Side-chain substitutions in a minibinder for a bacterial HIT domain-containing protein

A loop isoleucine offers a hydrophobic foothold on the target, a bacterial HIT domain-containing protein, at a site built mostly from loops with one stretch of helix. The binder is a helical miniprotein of 70 residues.

Target sequence: MTTIFGKIIKRELPADIVYEDDHIIAIKDIAPLAPVHILIMPKKEIKNIQSVKPEDLPLLQEIFAVAQKLAEEHDVEESYRLLTNNGTEAGQTIFHLHFHLIGGERLGPMA

Starting binder: QDRPDLTPEERRRADAIVRAALAAGGPLTSRQRAAFFIVALSVDRPLLDRIYRALLKDDKDELRRILASQ

The two are predicted to dock like this:
Amino acid sequence: MTTIFGKIIKRELPADIVYEDDHIIAIKDIAPLAPVHILIMPKKEIKNIQSVKPEDLPLLQEIFAVAQKLAEEHDVEESYRLLTNNGTEAGQTIFHLHFHLIGGERLGPMA
Amino acid sequence: QDRPDLTPEERRRADAIVRAALAAGGPLTSRQRAAFFIVALSVDRPLLDRIYRALLKDDKDELRRILASQ
């Protein structure tokens, strides 16, 4: 089943896209938890971090580089949280691998 | 269902936030937008897409129309 992220990647749903290349897309979260809240994800359909295979590890490298770039562009390079939820009990709601880049104010406890 | 399960209490809380948000003036807050997403996870895929689009535009009139049809 195609997720909301899958539809955004195919341009079937709009989004506020802040980065895109051949493999990676990043969008603003529609319900941000902080002044900067960006979702960074591979275009390839990977369910979550535990589903990443060895051949897909270069995508993680690209995602971390994009996270650094976006943190600088949004003036949060000195203080941000970069996280991904794996599974329902950890808070994953959309089953397309994505990383949250969150910053721009003092953040609450980890859990 | 391909989505995370919500407890009845989580759904009721989201419903209350959504109703209050539509009664209030002004733009939706992030907490209110999150509540709309929770409600959207409980509806058919076409309605989820409509809710998502309405949230992007802060289109409370469309959100009211969608929820009135429920």

All structures and outcomes here are computed, so a prediction rather than an assay decides each verdict. Each candidate carries one substitution in the template, the best design so far, which is initially the starting binder.

1. Binder Arg45, in helix 3, hydrogen-bonds to the backbone of target Thr2. Does changing arginine 45 to serine gain or lose predicted affinity? Result: It loses affinity in the prediction. No reliable bound arrangement emerges, so contacts cannot explain the loss, though a short polar residue may support this helix less well.

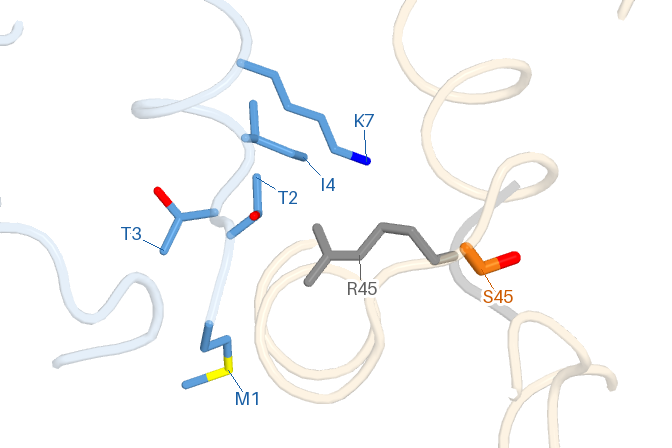
Arginine 45 to serine near target Thr2, Thr3 and Lys7, with the old side chain gray, the new one orange and target residues blue. The close-ups each come from a single predicted structure, whose polar contacts are dashed; only those that persist from model to model count as bonds in the text.

2. Binder Tyr52, in helix 3, lies against target Ile4, Ile8, Leu13 and Ile30 and hydrogen-bonds to the Pro14 backbone. Is the tyrosine 52 to valine candidate predicted to bind worse than the template? Result: Yes, far worse. Its placement on the target is uncertain. Valine is probably too short to span this hydrophobic patch, and it has no hydroxyl for the hydrogen bond.

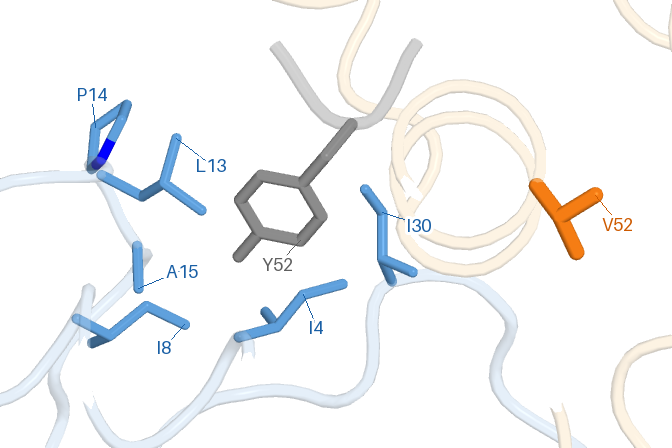
Tyrosine 52 to valine, laid onto the template's pose, with target Ile4, Ile8, Leu13, Pro14 and Ile30.

3. Binder Phe37, in helix 2, only grazes target Ile4. If the binder carried phenylalanine 37 to isoleucine, would its modelled binding get stronger? Result: No, it would be expected to weaken. The candidate has no dependable pose. Isoleucine branches close to the backbone, which may fit this helical position poorly.

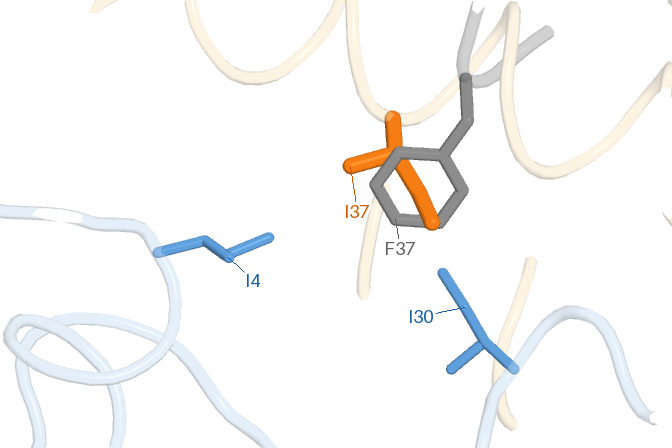
Phenylalanine 37 to isoleucine beside target Ile4 and Ile30.

4. Binder Pro4, in the opening loop, rests on target Thr93. Is the predicted effect of proline 4 to leucine on affinity positive, negative or null? Result: Positive, and this candidate becomes the template. Leu4 only brushes Thr93, but binder Arg33 now meets target Ile30 with added packing, and binder Leu41 reaches target Ile94. A more flexible loop may let helix 2 settle closer.

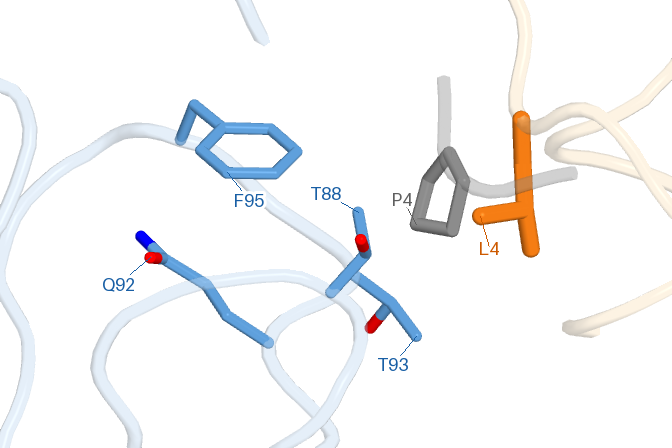
Proline 4 to leucine near target Gln92, Thr93 and Phe95.

5. Binder Leu56, in helix 3, touches target Pro14 and Ile30. Would leucine 56 to phenylalanine be preferred over the template for engaging the target? Result: Yes, it is predicted to bind far better and is carried forward. Phe56 lies along target Pro14, Ala15 and Asp16, and binder Tyr52 gains packing against Pro14. The broad ring likely covers this loop better than leucine can.

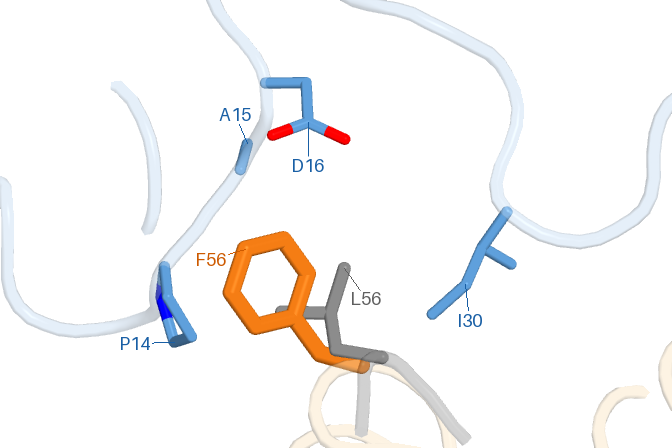
Leucine 56 to phenylalanine with target Pro14, Ala15, Asp16 and Ile30.

6. Binder Arg45 now hydrogen-bonds to the backbone of target Thr2 and Thr3 and leans on Thr3 and the similarly charged Lys7. Does arginine 45 to aspartate raise or lower predicted affinity? Result: It lowers it sharply. Asp45 holds no lasting contact. Binder Asp44 gains a salt bridge to target Lys7, but binder Leu4 and Ser30 let go of target Thr93 and Pro32, respectively. Aspartate, a poor helix former, may shift the binder's seating.

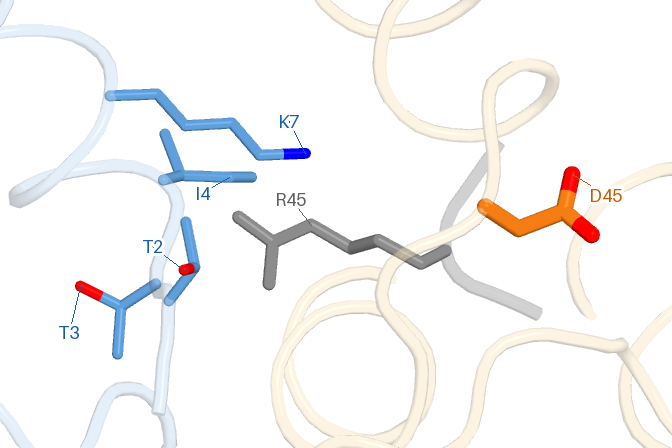
Arginine 45 to aspartate near target Thr2, Thr3 and Lys7.

7. Binder Leu48, in helix 3, sits against target Ile4. Is the leucine 48 to tyrosine candidate a poorer binder than the template? Result: Yes, much poorer by prediction. Tyr48 still meets Ile4, but packing is lost between binder Arg45 and target Lys7, and between binder Asp49 and target Leu13. The larger ring probably props the helix away.

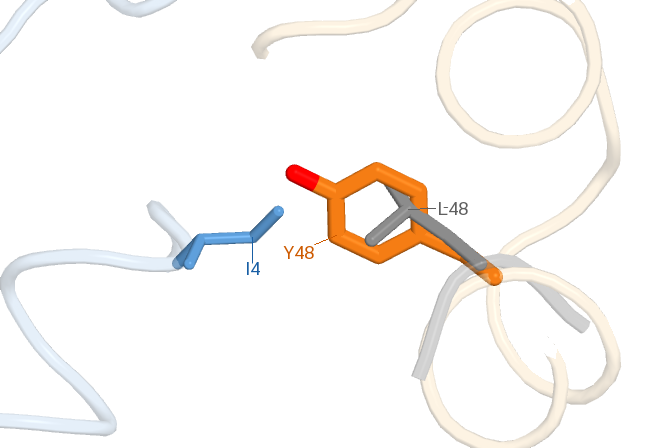
Leucine 48 to tyrosine beside target Ile4.

8. Binder Arg33, in helix 2, hydrogen-bonds to the backbone of target Ile30 and touches Ala31. Would arginine 33 to isoleucine strengthen binding? Result: No, predicted binding weakens greatly. The binder cannot be placed with confidence. A plausible cause is that isoleucine has neither the reach nor the hydrogen-bond donors to engage the loop's backbone.

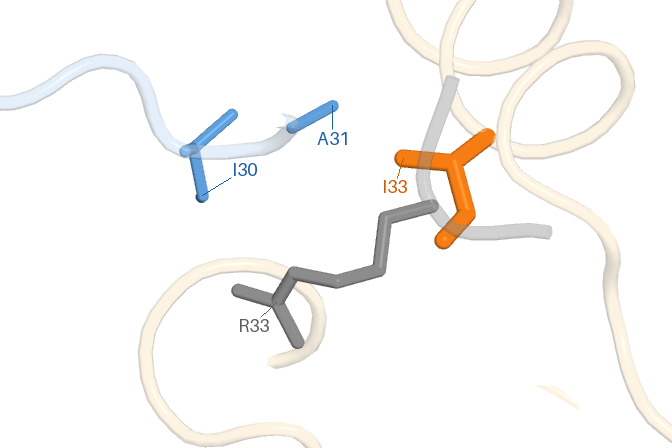
Arginine 33 to isoleucine with target Ile30 and Ala31.

9. Binder Leu55, in helix 3, contacts target Ile30. Is the computed effect of leucine 55 to phenylalanine on affinity positive, negative or null? Result: Strongly negative. Phe55 keeps the Ile30 contact, while binder Tyr52 gains target Ile8 and binder Arg45 loses target Lys7. These small shifts do not explain so large a drop.

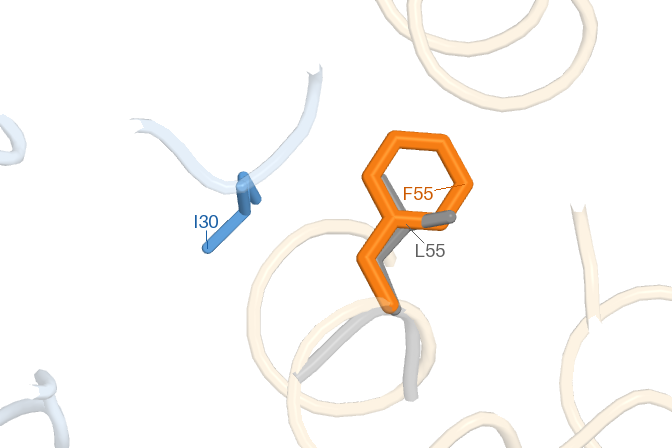
Leucine 55 to phenylalanine beside target Ile30.

10. Binder Gln1, at the tip of the opening loop, hydrogen-bonds to the backbone of target Thr93 and touches Phe95. Would glutamine 1 to tyrosine be preferred over the template? Result: No, the template is predicted to bind better. Tyr1 reaches target Phe5, Ile30, Leu39 and Ile94, with backbone hydrogen bonds to Asp29 and Thr93, and binder Asp2 engages target Gly91 through Thr93. However, binder Leu4, Phe37 and Arg45 lose packing on target Thr93, Ile30 and Lys7, respectively. The tip seems to gain its hold at the expense of the existing interface.

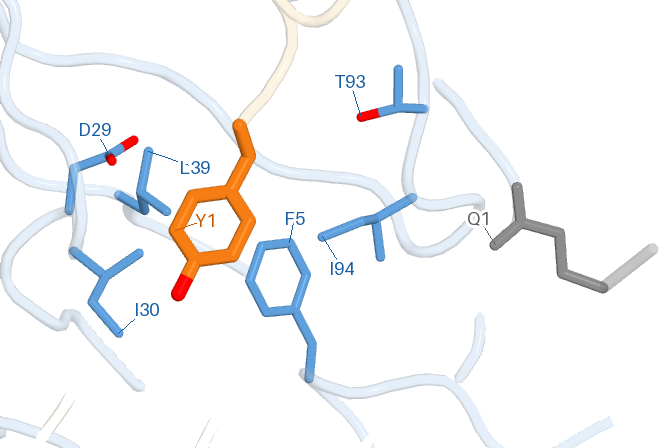
Glutamine 1 to tyrosine, with the old binder laid onto the new pose, among target Phe5, Asp29, Ile30, Leu39, Thr93 and Ile94.

11. Binder Leu41, in helix 2, rests on target Thr93 and Ile94. Does leucine 41 to histidine gain or lose affinity? Result: It loses predicted affinity. His41 touches the same residues, while binder Tyr52 picks up target Ile8 and binder Arg45 slips off target Lys7. A flat ring may suit this spot less well than an aliphatic side chain.

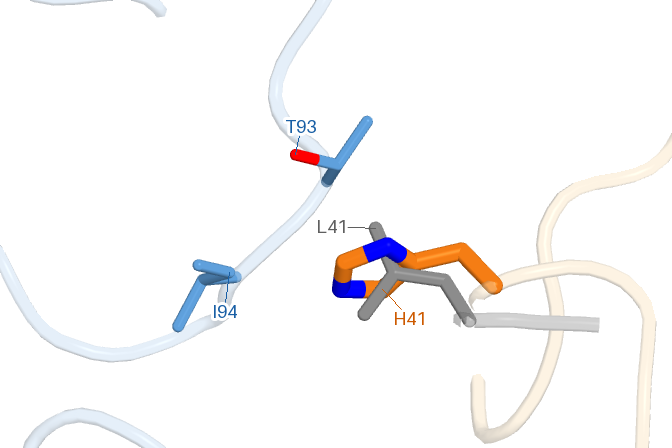
Leucine 41 to histidine with target Thr93 and Ile94.

12. Binder Arg45 engages target Thr2, Thr3 and Lys7. Is the arginine 45 to leucine candidate worse at binding than the template? Result: No, they are predicted to be comparable, and the template stays. Leu45 makes no persistent contact, and binder Phe37 loses target Ile30. Arginine's hydrogen bonds thus appear dispensable. Leucine and arginine both favor helices more than serine or aspartate does, which may be what counts here.

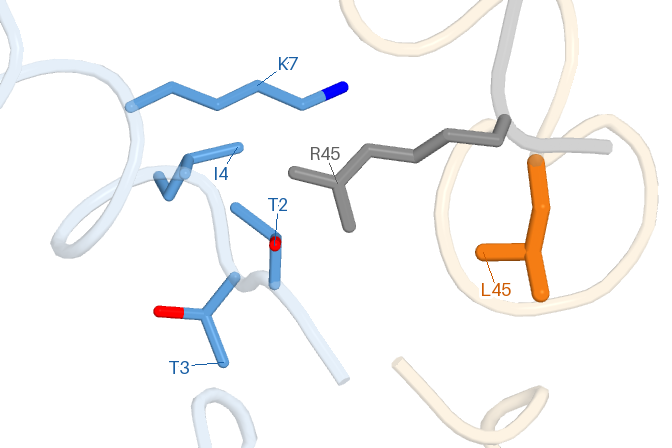
Arginine 45 to leucine near target Thr2, Thr3 and Lys7.

13. Binder Ser30, in helix 2, nestles against target Pro32 and hydrogen-bonds to its backbone. If the binder carried serine 30 to tryptophan, would it bind more tightly? Result: No, modelled binding is far weaker. Trp30 touches target Leu33 instead, giving up both interactions with Pro32. The bulky ring probably cannot sit where serine does.

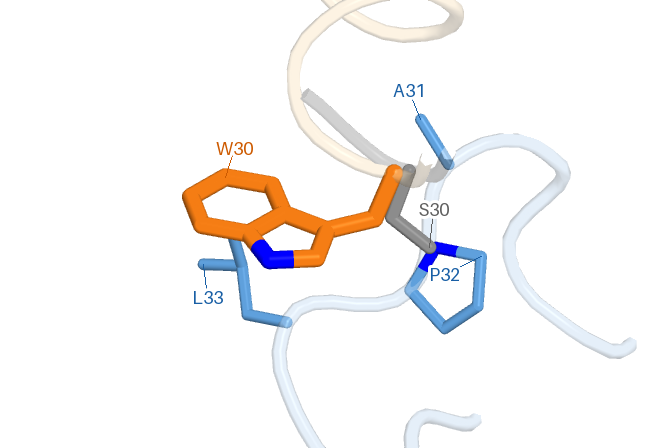
Serine 30 to tryptophan with target Ala31, Pro32 and Leu33.

14. Binder Leu48 meets target Ile4 from within helix 3. Is the expected effect of leucine 48 to proline on affinity positive, negative or null? Result: Negative. Pro48 has no stable contact, and binder Phe37 and Arg45 lose packing on target Ile30 and Lys7, respectively. Proline likely falls short of Ile4 and may distort the helix.

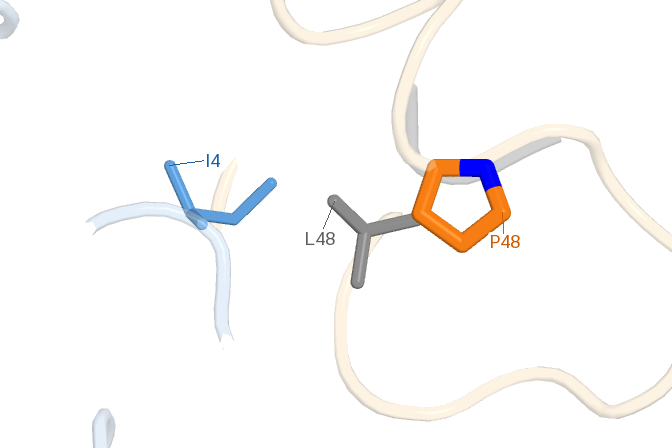
Leucine 48 to proline beside target Ile4.

15. Binder Phe56 covers target Pro14, Ala15 and Asp16. Would phenylalanine 56 to methionine be favored over the template? Result: No, the template binds better in the prediction. Met56 keeps Pro14 and Ala15 but trades Asp16 for Ile30. With leucine also ranking below phenylalanine, this loop seems to prefer a flat aromatic face.

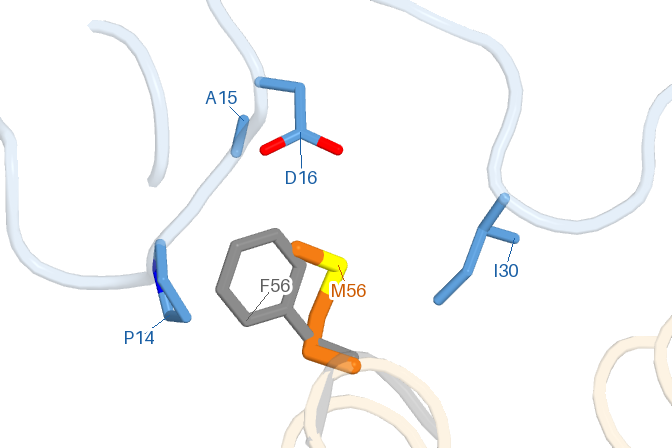
Phenylalanine 56 to methionine with target Pro14, Ala15, Asp16 and Ile30.

16. In the present template, binder Phe37 contacts target Ile4, Ile30 and Ile94. Does phenylalanine 37 to methionine gain or lose affinity? Result: It gains predicted affinity and becomes the template. Met37 touches only Ile30, so the contacts alone do not explain the gain. A flexible, unbranched chain may fit more easily than either phenylalanine or isoleucine.

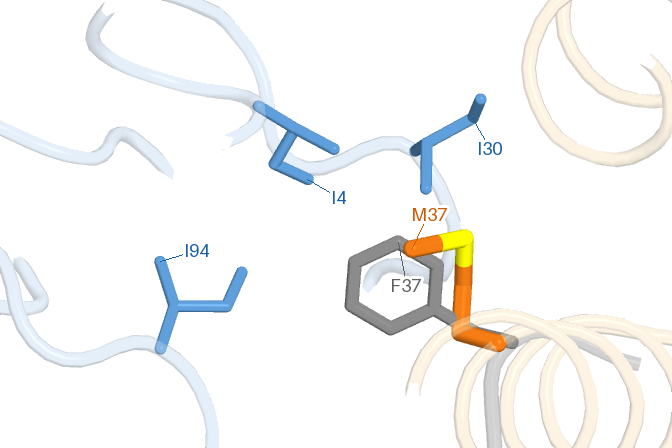
Phenylalanine 37 to methionine among target Ile4, Ile30 and Ile94.

17. With Met37 in place, binder Arg45 still engages target Thr2, Thr3 and Lys7. Does arginine 45 to aspartate make this template worse at binding? Result: Yes, it is predicted to be worse. Asp45 only skims Lys7, and binder Ser30 gains a hydrogen bond to the backbone of target Ala31. An opposite charge near Lys7 apparently fails to make up for a short side chain that suits a helix poorly.

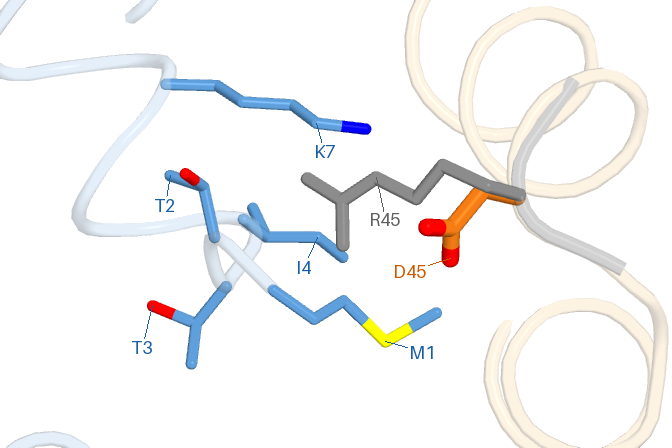
Arginine 45 to aspartate with target Met1, Thr2, Thr3, Ile4 and Lys7.

18. Binder Leu41 still lies on target Thr93 and Ile94. Would leucine 41 to phenylalanine make binding stronger? Result: No, computed binding weakens. Phe41 keeps both partners and adds target Ile4. As with histidine, the ring's shape may be the problem, even though this one is hydrophobic.

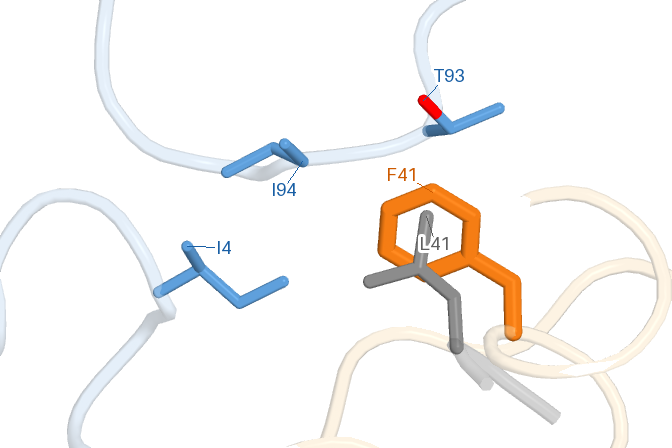
Leucine 41 to phenylalanine near target Ile4, Thr93 and Ile94.

19. Binder Leu6, in the opening loop, has no consistent contact with the target. Is the predicted effect of leucine 6 to phenylalanine on affinity positive, negative or null? Result: Essentially null, so the template stays. Phe6 reaches target Thr93 while binder Leu41 loses target Thr93 and Ile94, and the changes may cancel.

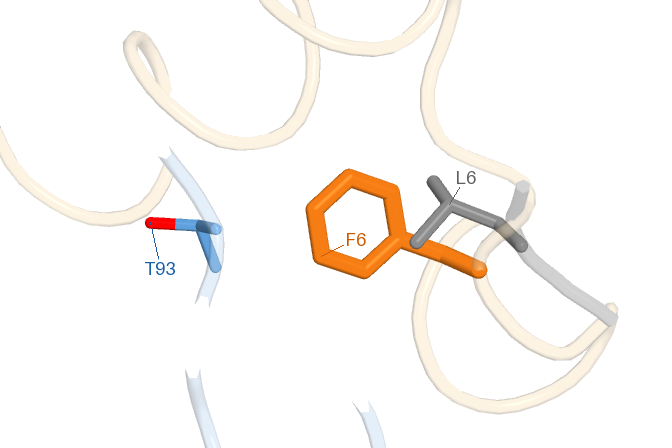
Leucine 6 to phenylalanine beside target Thr93.

The best design overall is candidate 16, which combines proline 4 to leucine, phenylalanine 37 to methionine and leucine 56 to phenylalanine. It is predicted to bind far better than the starting binder, and its interface is modelled with confidence.

Final binder: QDRLDLTPEERRRADAIVRAALAAGGPLTSRQRAAFMIVALSVDRPLLDRIYRALFKDDKDELRRILASQ

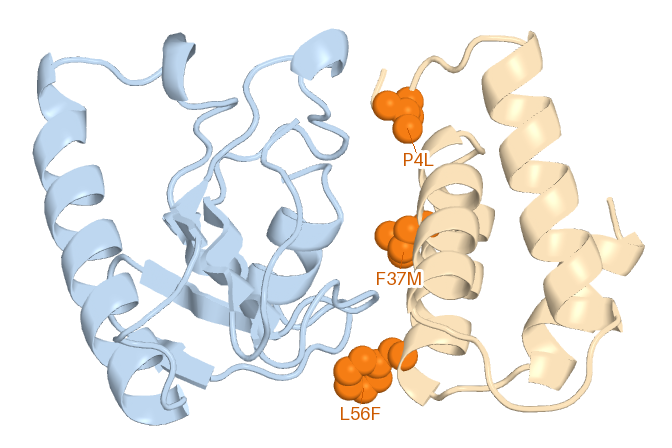
The whole final complex, with the target pale blue, the binder pale orange and the side chains that differ from the start as orange spheres.

The predictions favor a binder whose helix 3 covers the target's hydrophobic patch. Binder Tyr52 spans target Ile4, Leu13, Pro14 and Ile30 while bonding to the Pro14 backbone, and an aromatic ring at binder position 56 suits the target loop from Pro14 to Asp16. Leucine is favored at binder positions 48 and 55, against target Ile4 and Ile30. Binder position 45 accepts arginine or leucine. Binder Asp49 forms a salt bridge with target Lys7 and binder Arg53 bonds to the backbone of target Glu12, though no candidate tests either.

On helix 2, the predictions favor a small Ser30 and a long Arg33, which hydrogen-bond to the target backbone at Pro32 and Ile30. They also favor methionine at binder position 37 against target Ile30, leucine at 41 against target Thr93 and Ile94, and leucine over proline at position 4 in the binder's loop. They argue against aromatic rings at binder positions 30, 41, 48 and 55, valine at 52, isoleucine at 33 or 37, serine or aspartate at 45, proline at 48, and a tyrosine at position 1 that adds contacts while displacing existing ones.